# Side-chain swaps in a minibinder against a DUF6265 family protein

The target is a DUF6265 family protein from Phenylobacterium.

Target sequence: MLIAAIAAAALCASDADVAAFEWMSGTWIAERPGGAIVRETWTASNGRAMTGVGQTVREGRPAVTEFMTITAEPAGITFTAYPEGQEKTAFVLRPGGGEGAVFENLAHDFPQRVIYRPCGADLCARIEGRVNGEPKGEDWRFRRVGPPNGALPPQN

Starting minibinder: NLKKPLDSSKKATEFFDRKPDAAEVVRALIERLERSGSDDEKRYQIEVLREVLRLYDAGDYAGAARVVKDNFDALSPVAFIIMDKLEKKAQ

A model of the two together, with the target as the first chain:
């Protein structure tokens, strides 16, 4: 009984589990329909968190930015989006996602899933969920630009 | 790419339960954007939505849907609702 409780706590509490997402670190660019360029930059894990910045740029328009994190939380590994002018939204990692990561929030109106996975040398991302009862989704294929960067110096 | 819908309140739910057509949805979005103040992103969103209306009023529903798709990152996720209604109309 005590041994089972200790094992369960260890499965739920590991900060090192964020390091499993190092394959997302670096700077990534996706070209969009209509000519928008989406850039995402993710820092290397410091054992507790990865941070990301998304930028969408269209010629002649101001960039739109979004801050994101991947952190170890009591509910599990959590992707959190910080859209400008809106409340943050958290998505908890689903178990058994294979090579990638499926972050889910079934209470969110859309998306309910934020998905990242390796796709060759690229980073494939997807948002999906139900809109008016119908499944909808959108995909991005990001190519890496330059060596991994955006990593902060190690803490301490 | 994780922007929330313009309005996910119960009032938005009641609006969509009436099954508005694409032009009605677009007009409602423009009105909401105009009331929420002015910045360059909202101005761009309104420009896109007005072009959708112009094409809709001209009967070019496929063209209107293309404008929405080409601007998904500015309109997401309401773009899915608008495109569905336009594609249905184009049939």
């Amino acid at each position: 009984m005590l041994i089972a409780a200790i094992a369960a706590a260890a499965l739920c509490a590991s900060d090192a589990d964020v390091a499993a997402f190092e394959w997302m670190s670096g700077t990534w660019i996706a070209e969009r329909p209509g000519g928008a360029i989406v850039r995402e930059t993710w820092t290397a894990s410091n054992g507790r968190a990865m941070t990301g910045v998304g930028q969408t740029v269209r010629e002649g328009r101001p960039a739109v930015t979004e801050f994101m994190t991947i952190t170890a939380e009591p509910a599990g590994i959590t992707f959190t989006a910080y859209p400008e002018g809106q409340e943050k939204t958290a998505f908890v990692l689903r178990p058994g996602g294979g090579e990638g990561a499926v972050f889910e929030n079934l209470a969110h109106d859309f998306p309910q899933r934020v998905i990242y996975r390796p796709c060759g040398a690229d980073l494939c991302a997807r948002i999906e969920g139900r809109v008016n009862g119908e499944p909808k989704g959108e995909d991005w294929r990001f190519r890496r630009v330059g060596p991994p960067n955006g990593a902060l110096p190690p803490q301490n | 790419n994780l922007k929330k819908p313009l309005d996910s309140s119960k009032k938005a739910t009641e609006f969509f339960d009436r099954k508005p057509d694409a032009a009605e949805v677009v007009r409602a979005l423009i009105e909401r954007l105009e009331r929420s103040g002015s910045d360059d992103e909202k101005r761009y969103q309104i420009e896109v939505l007005r072009e959708v209306l112009r094409l809709y009023d001209a009967g070019d529903y496929a063209g209107a849907a293309r404008v929405v798709k080409d601007n998904f990152d500015a309109l997401s996720p309401v773009a899915f609702i608008i495109m569905d209604k336009l594609e249905k109309k184009a049939q």

Every structure and outcome below was computed, and none was measured in a laboratory.

## K3V

Lys3, in the binder's N-terminal loop, only grazed the target's Gln86 and Phe110. With valine in its place, predicted binding was stronger, and this mutant became the best design so far. Val3 made no lasting contact with the target, so the contacts did not explain the gain.

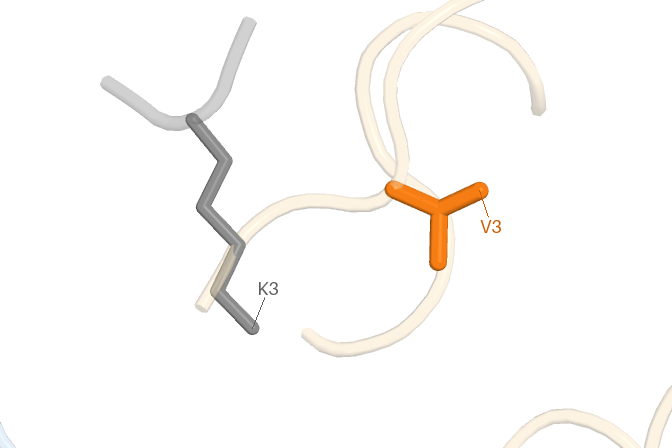
K3V, with the old binder overlaid on the new pose, the old side chain gray and the new one orange; target residues, blue in these close-ups, are too distant to appear. Here and below, any dashes link polar atoms that lie close in one sampled model; the text counts only contacts that most of the models share.

## S8L and D39S

Both swaps fell in binder loops, where Ser8 brushed the target's Asp109 and Asp39 had no steady partner. The pair gave a predicted gain and was carried forward. Neither new side chain added a contact, but the pose shifted, and the binder's Glu41 traded a salt bridge with target Arg58 for one with Arg61. Any benefit was probably indirect and could not be assigned to either swap.

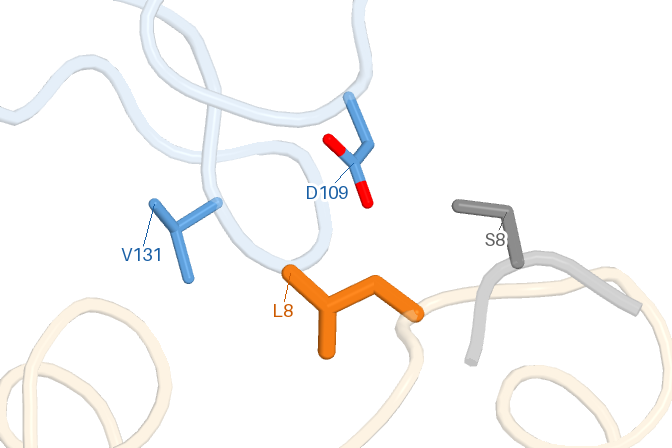
S8L beside target Asp109 and Val131.

## N1M

The binder's first residue, Asn1, made a backbone hydrogen bond to target Glu66. Methionine here was predicted to be neutral and was not kept. Met1 bonded through its backbone to target Glu40 and lay against Tyr116, Ala125, Ile127 and Trp140, a hydrophobic patch suited to its flexible, nonpolar chain. However, the shifted binder lost Leu2's backbone bond to target Gln86 and Glu41's salt bridge to Arg61, which may have canceled the benefit.

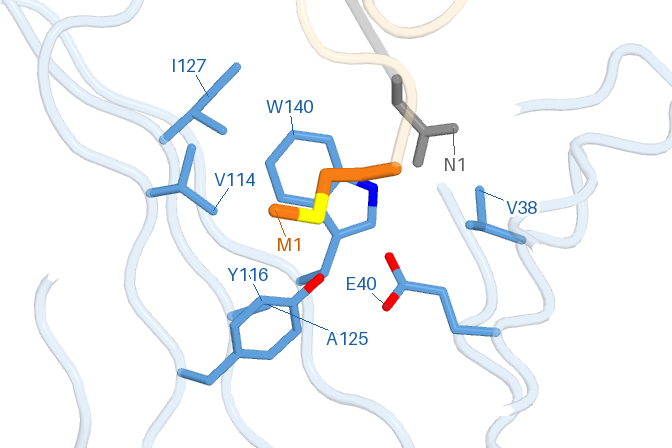
N1M among target Glu40, Tyr116, Ala125, Ile127 and Trp140.

## D7N and Y44F

The binder's Asp7 sat near the like-charged target Asp109, while Tyr44, in helix 3, hydrogen-bonded to target Arg58 and rested on Gly60 and Arg61. The modelled interaction got weaker, and the mutant was set aside. Asn7 removed the charge repulsion but scarcely reached Asp109. Phe44 lay against both arginines, without a hydroxyl for the hydrogen bond. The pose also moved, leaving the responsible change uncertain.

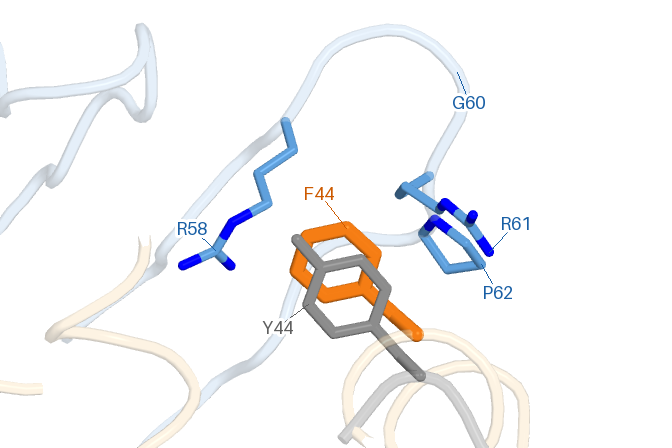
Y44F beside target Arg58, Gly60 and Arg61.

## F80R

Phe80, in binder helix 5, nestled against the target's Phe110, Val131, Lys136 and Gly137. Arginine brought a large predicted loss and was rejected. No reliable pose emerged, so the new contacts were unknown. A positive charge would plausibly fit poorly on a largely nonpolar surface bordered by a lysine.

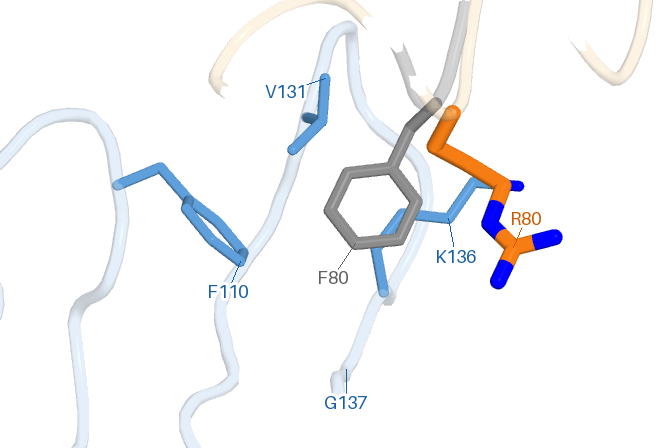
F80R, overlaid on the earlier design's pose, near target Phe110, Val131, Lys136 and Gly137.

## N1M, D7N and Y44F

This mutant combined swaps at the binder's Asn1, bonded to target Glu66; Asp7, near target Asp109; and Tyr44, bonded to target Arg58. Together they were predicted to weaken binding and were not retained. Met1 again found the patch around target Ile127 and Trp140, Asn7 hydrogen-bonded to Gln86, and Phe44 lay on Arg58 and Arg61. Methionine's added packing apparently could not rescue the other two swaps.

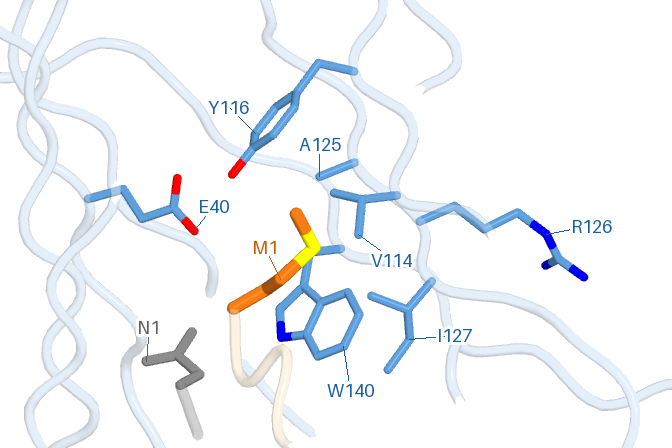
N1M, with the old binder overlaid on the new pose, among target Glu40, Tyr116, Ala125, Ile127 and Trp140.

## A74V

Ala74, in binder helix 4, made only glancing contact with target Arg61. Predicted binding was much weaker with valine, so alanine stayed. Val74 reached target Val64, but the pose changed, and the binder's Glu41 lost its bridge to Arg61 and approached the like-charged target Glu84. The branched side chain may have disturbed the helix or the way it sat on the target.

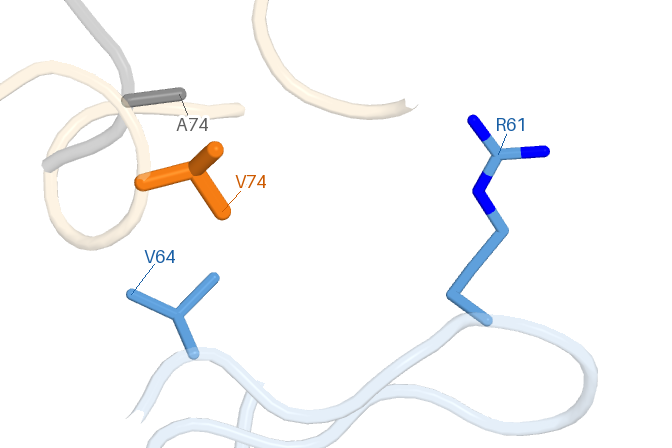
A74V beside target Arg61 and Val64.

## L2I and F16H

The binder's Leu2 touched target Pro111 and made a backbone hydrogen bond to Gln86, while Phe16, in helix 1, leaned on target Asn132. The pair was predicted to be strongly deleterious and was dropped. Ile2 moved over to target Glu40, Trp140 and Phe142, and His16 held no steady contact. Binder helix 3 also lost its polar links to target Arg58 and Arg61. Either swap could have caused the rearrangement.

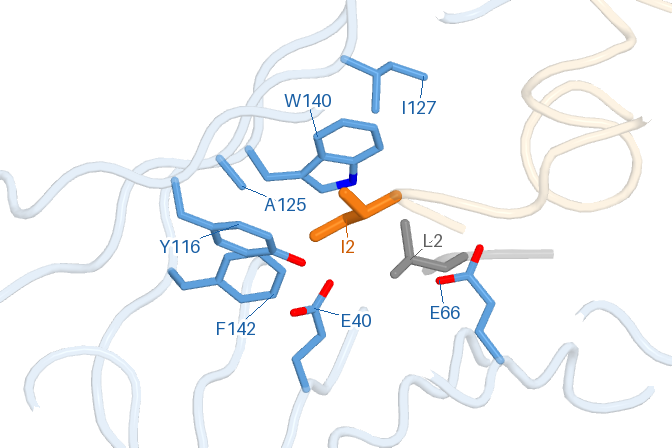
L2I, with the old binder overlaid on the new pose, near target Glu40, Glu66, Trp140 and Phe142.

## N1M, Y44F and S76M

The binder's Asn1 and Tyr44 still bonded to target Glu66 and Arg58, respectively. Ser76, in the loop before helix 5, just skimmed target Phe110 and Glu138. The three swaps produced a large predicted gain, making this the best design so far.

Met76 lay against target Ile127, Glu138 and Trp140, while Met1 covered Tyr116, Ala125, Ile127 and Trp140. Phe44 rested on Arg58 and Arg61, and in the shifted pose the binder's Val3 reached target Phe79 and made a backbone bond to Glu66. Two methionines sharing one hydrophobic patch offered a likely explanation. S76M was the only previously untried swap, but it was never tested alone and may have needed its partners.

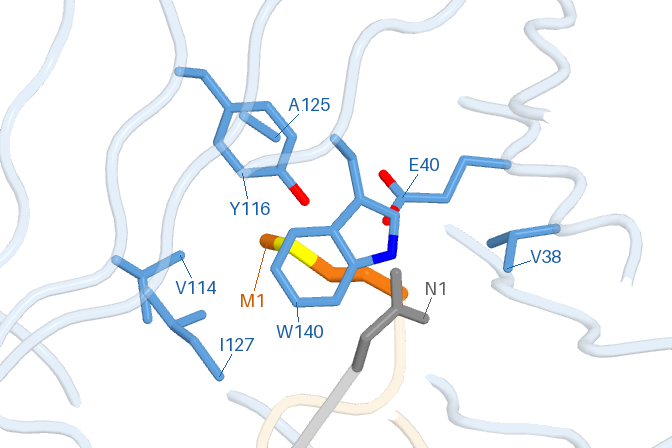
N1M, with the old binder overlaid on the new pose, against target Glu40, Tyr116, Ala125, Ile127 and Trp140.

## M1N, D40M and D70Y

The binder's Met1 covered the patch around target Ile127, Asp40 in helix 3 touched target Pro62, and Asp70 in helix 4 touched target Gly34. The modelled interaction got far weaker, and none of the swaps was kept. Asn1 hydrogen-bonded to target Glu40, Glu66 and Tyr116 but gave up the nonpolar packing, and the binder's Val3 left target Phe79 and Val114. Met40 stayed on Pro62, and Tyr70 made a backbone bond to Arg58. Loosened N-terminal packing may have contributed, although the three effects could not be separated.

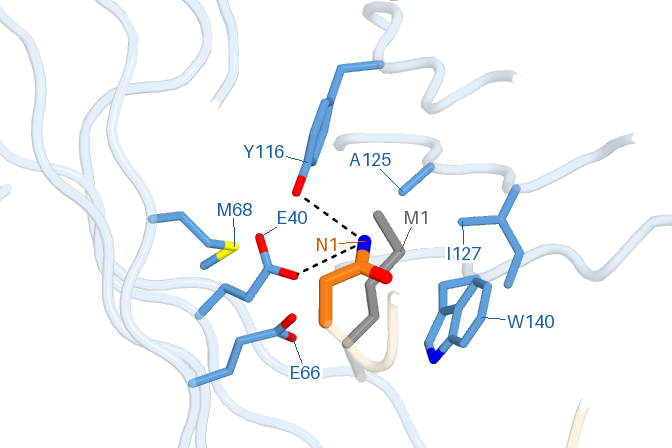
M1N near target Glu40, Glu66, Tyr116, Ile127 and Trp140.

## D7L and T13N

The binder's Asp7 now rested on target Gln86. Thr13, in helix 1, hydrogen-bonded to target Asp109, touched Val131 and made a backbone bond to Asn132. The result was a predicted loss, and the best design so far stood. Leu7 settled on Asp109, while Asn13 had no stable partner. Losing threonine's contacts was a plausible cause, though D7L could have shared the blame.

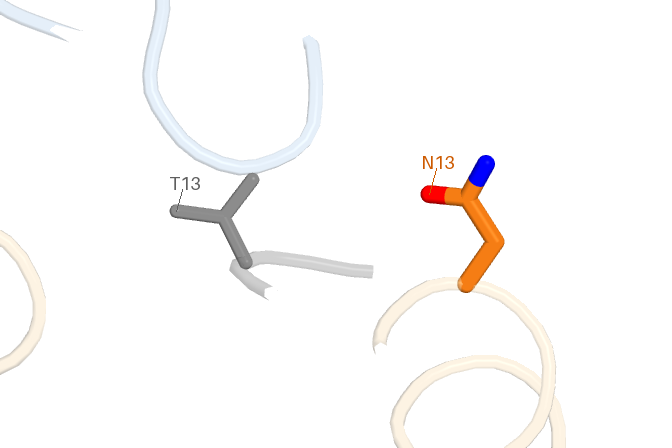
T13N, with the old binder overlaid on the new pose and no target residue near enough to draw.

## A74S and F80V

The binder's Ala74 lay at the fringe of target Arg58, and Phe80 sat on target Phe110, Lys136 and Gly137. These swaps were predicted to weaken binding greatly and were discarded. Ser74 only brushed target Val64. Val80 kept the same neighbors, but the pose shifted and the binder's Val3 lost target Ala81 and Pro111. Valine may have been too small to replace the ring, or serine may have unsettled helix 4.

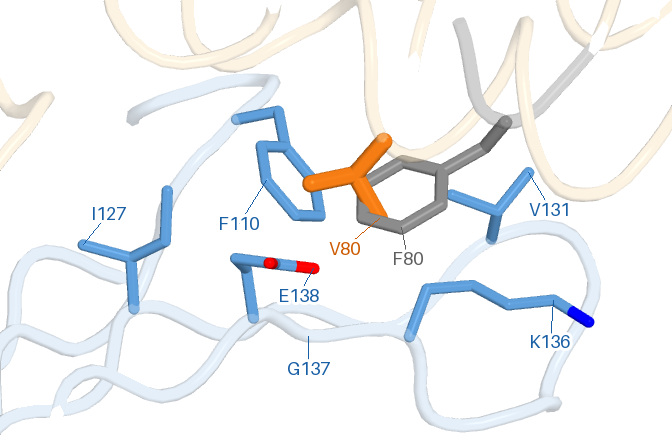
F80V beside target Phe110, Val131, Lys136 and Gly137.

## V3K

By now the binder's Val3 sat among target Phe79, Ala81, Phe91, Pro111 and Val114, with a backbone bond to Glu66. Restoring lysine was predicted to be deleterious, so valine remained. Lys3 turned toward target Thr56 and Trp140, and the binder's Met1 lost its packing on Tyr116, Ala125 and Ile127. The hydrophobic pocket probably could not accommodate a long, charged side chain, forcing the N-terminus to rearrange.

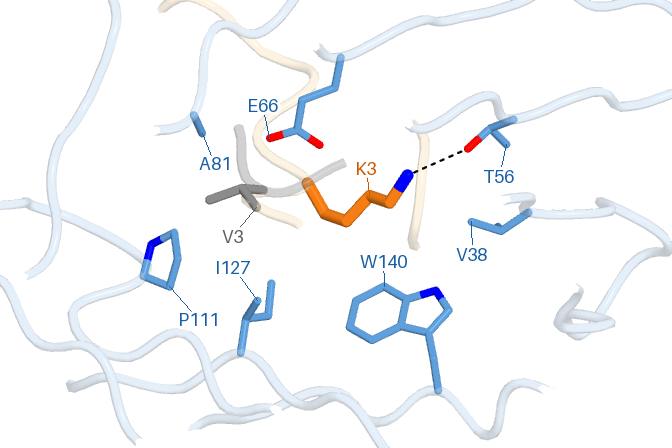
V3K near target Thr56, Glu66, Ala81, Pro111 and Trp140.

## T13A

This swap altered only the binder's Thr13, which contacted target Asp109, Val131 and Asn132. Predicted binding was weaker, and threonine was retained. Ala13 kept the backbone bond to Asn132 but lost the other contacts. Taken with the Asn13 mutant, this suggested that the site suits threonine's combination of a hydroxyl for bonding and a methyl for packing.

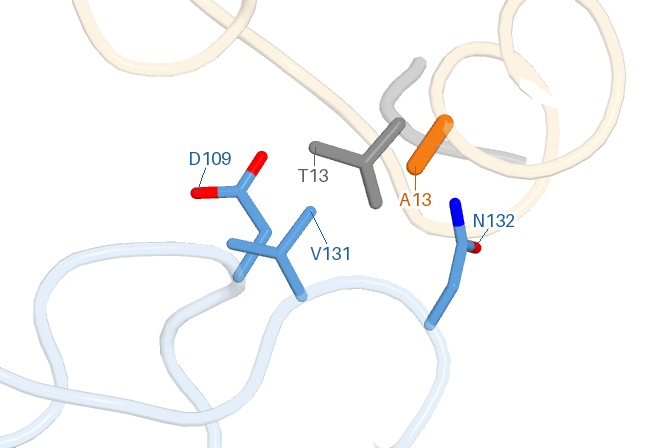
T13A beside target Asp109, Val131 and Asn132.

## D40E, F72L and D73A

The binder's Asp40 touched target Pro62. In helix 4, Phe72 grazed target Glu138, while Asp73, although close to that like charge, formed a salt bridge with Arg32 and a hydrogen bond with Trp140. A large predicted loss followed, and the mutant was rejected. It could not be placed on the target with confidence. Removing Asp73's polar links was a reasonable suspect, but no swap was isolated.

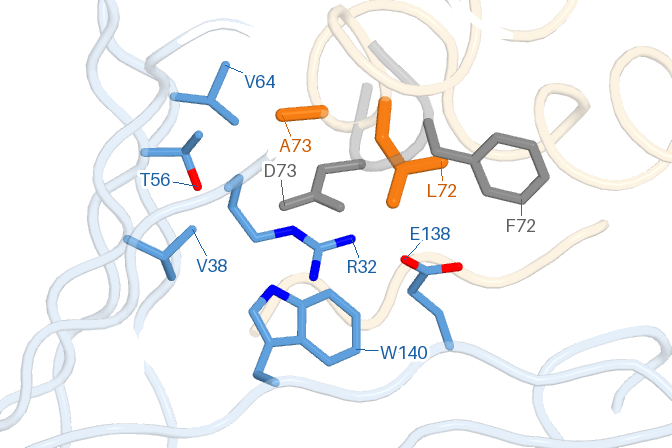
D73A and F72L near target Arg32, Glu138 and Trp140.

## What the predictions favor

The best design overall carried N1M, K3V, S8L, D39S, Y44F and S76M. Its predicted binding was much stronger than that of the starting design, and its interface was modelled with confidence.

Final minibinder: MLVKPLDLSKKATEFFDRKPDAAEVVRALIERLERSGSSDEKRFQIEVLREVLRLYDAGDYAGAARVVKDNFDALMPVAFIIMDKLEKKAQ

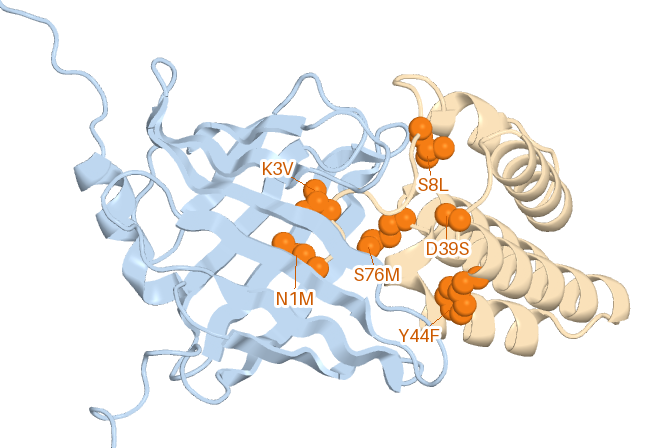
The final complex, with the target pale blue, the binder pale orange and the side chains changed from the start as orange spheres.

The predictions favored nonpolar side chains on the target's hydrophobic strands. Binder position 3 suited a compact valine in the pocket around target Phe79 and Val114. Methionines at binder positions 1 and 76 shared target Ile127 and Trp140, although their gain appeared only in combination, alongside Phe44. Position 80 fared best with phenylalanine against target Phe110, Lys136 and Gly137.

Polar contacts surrounded this packing. Threonine was favored at binder position 13, beside target Asp109 and Val131. Acidic binder residues met the target's basic ones: Glu41 with Arg58, Glu47 with Arg61, Asp73 with Arg32 and Asp84 with Lys136, though none of these pairs was tested alone.

The changes to avoid, on these predictions, were a positive charge at binder position 3 or 80, trimming Thr13 to alanine, and enlarging Ala74 to valine. Added contacts were not enough by themselves when they came at the expense of packing or polar links elsewhere.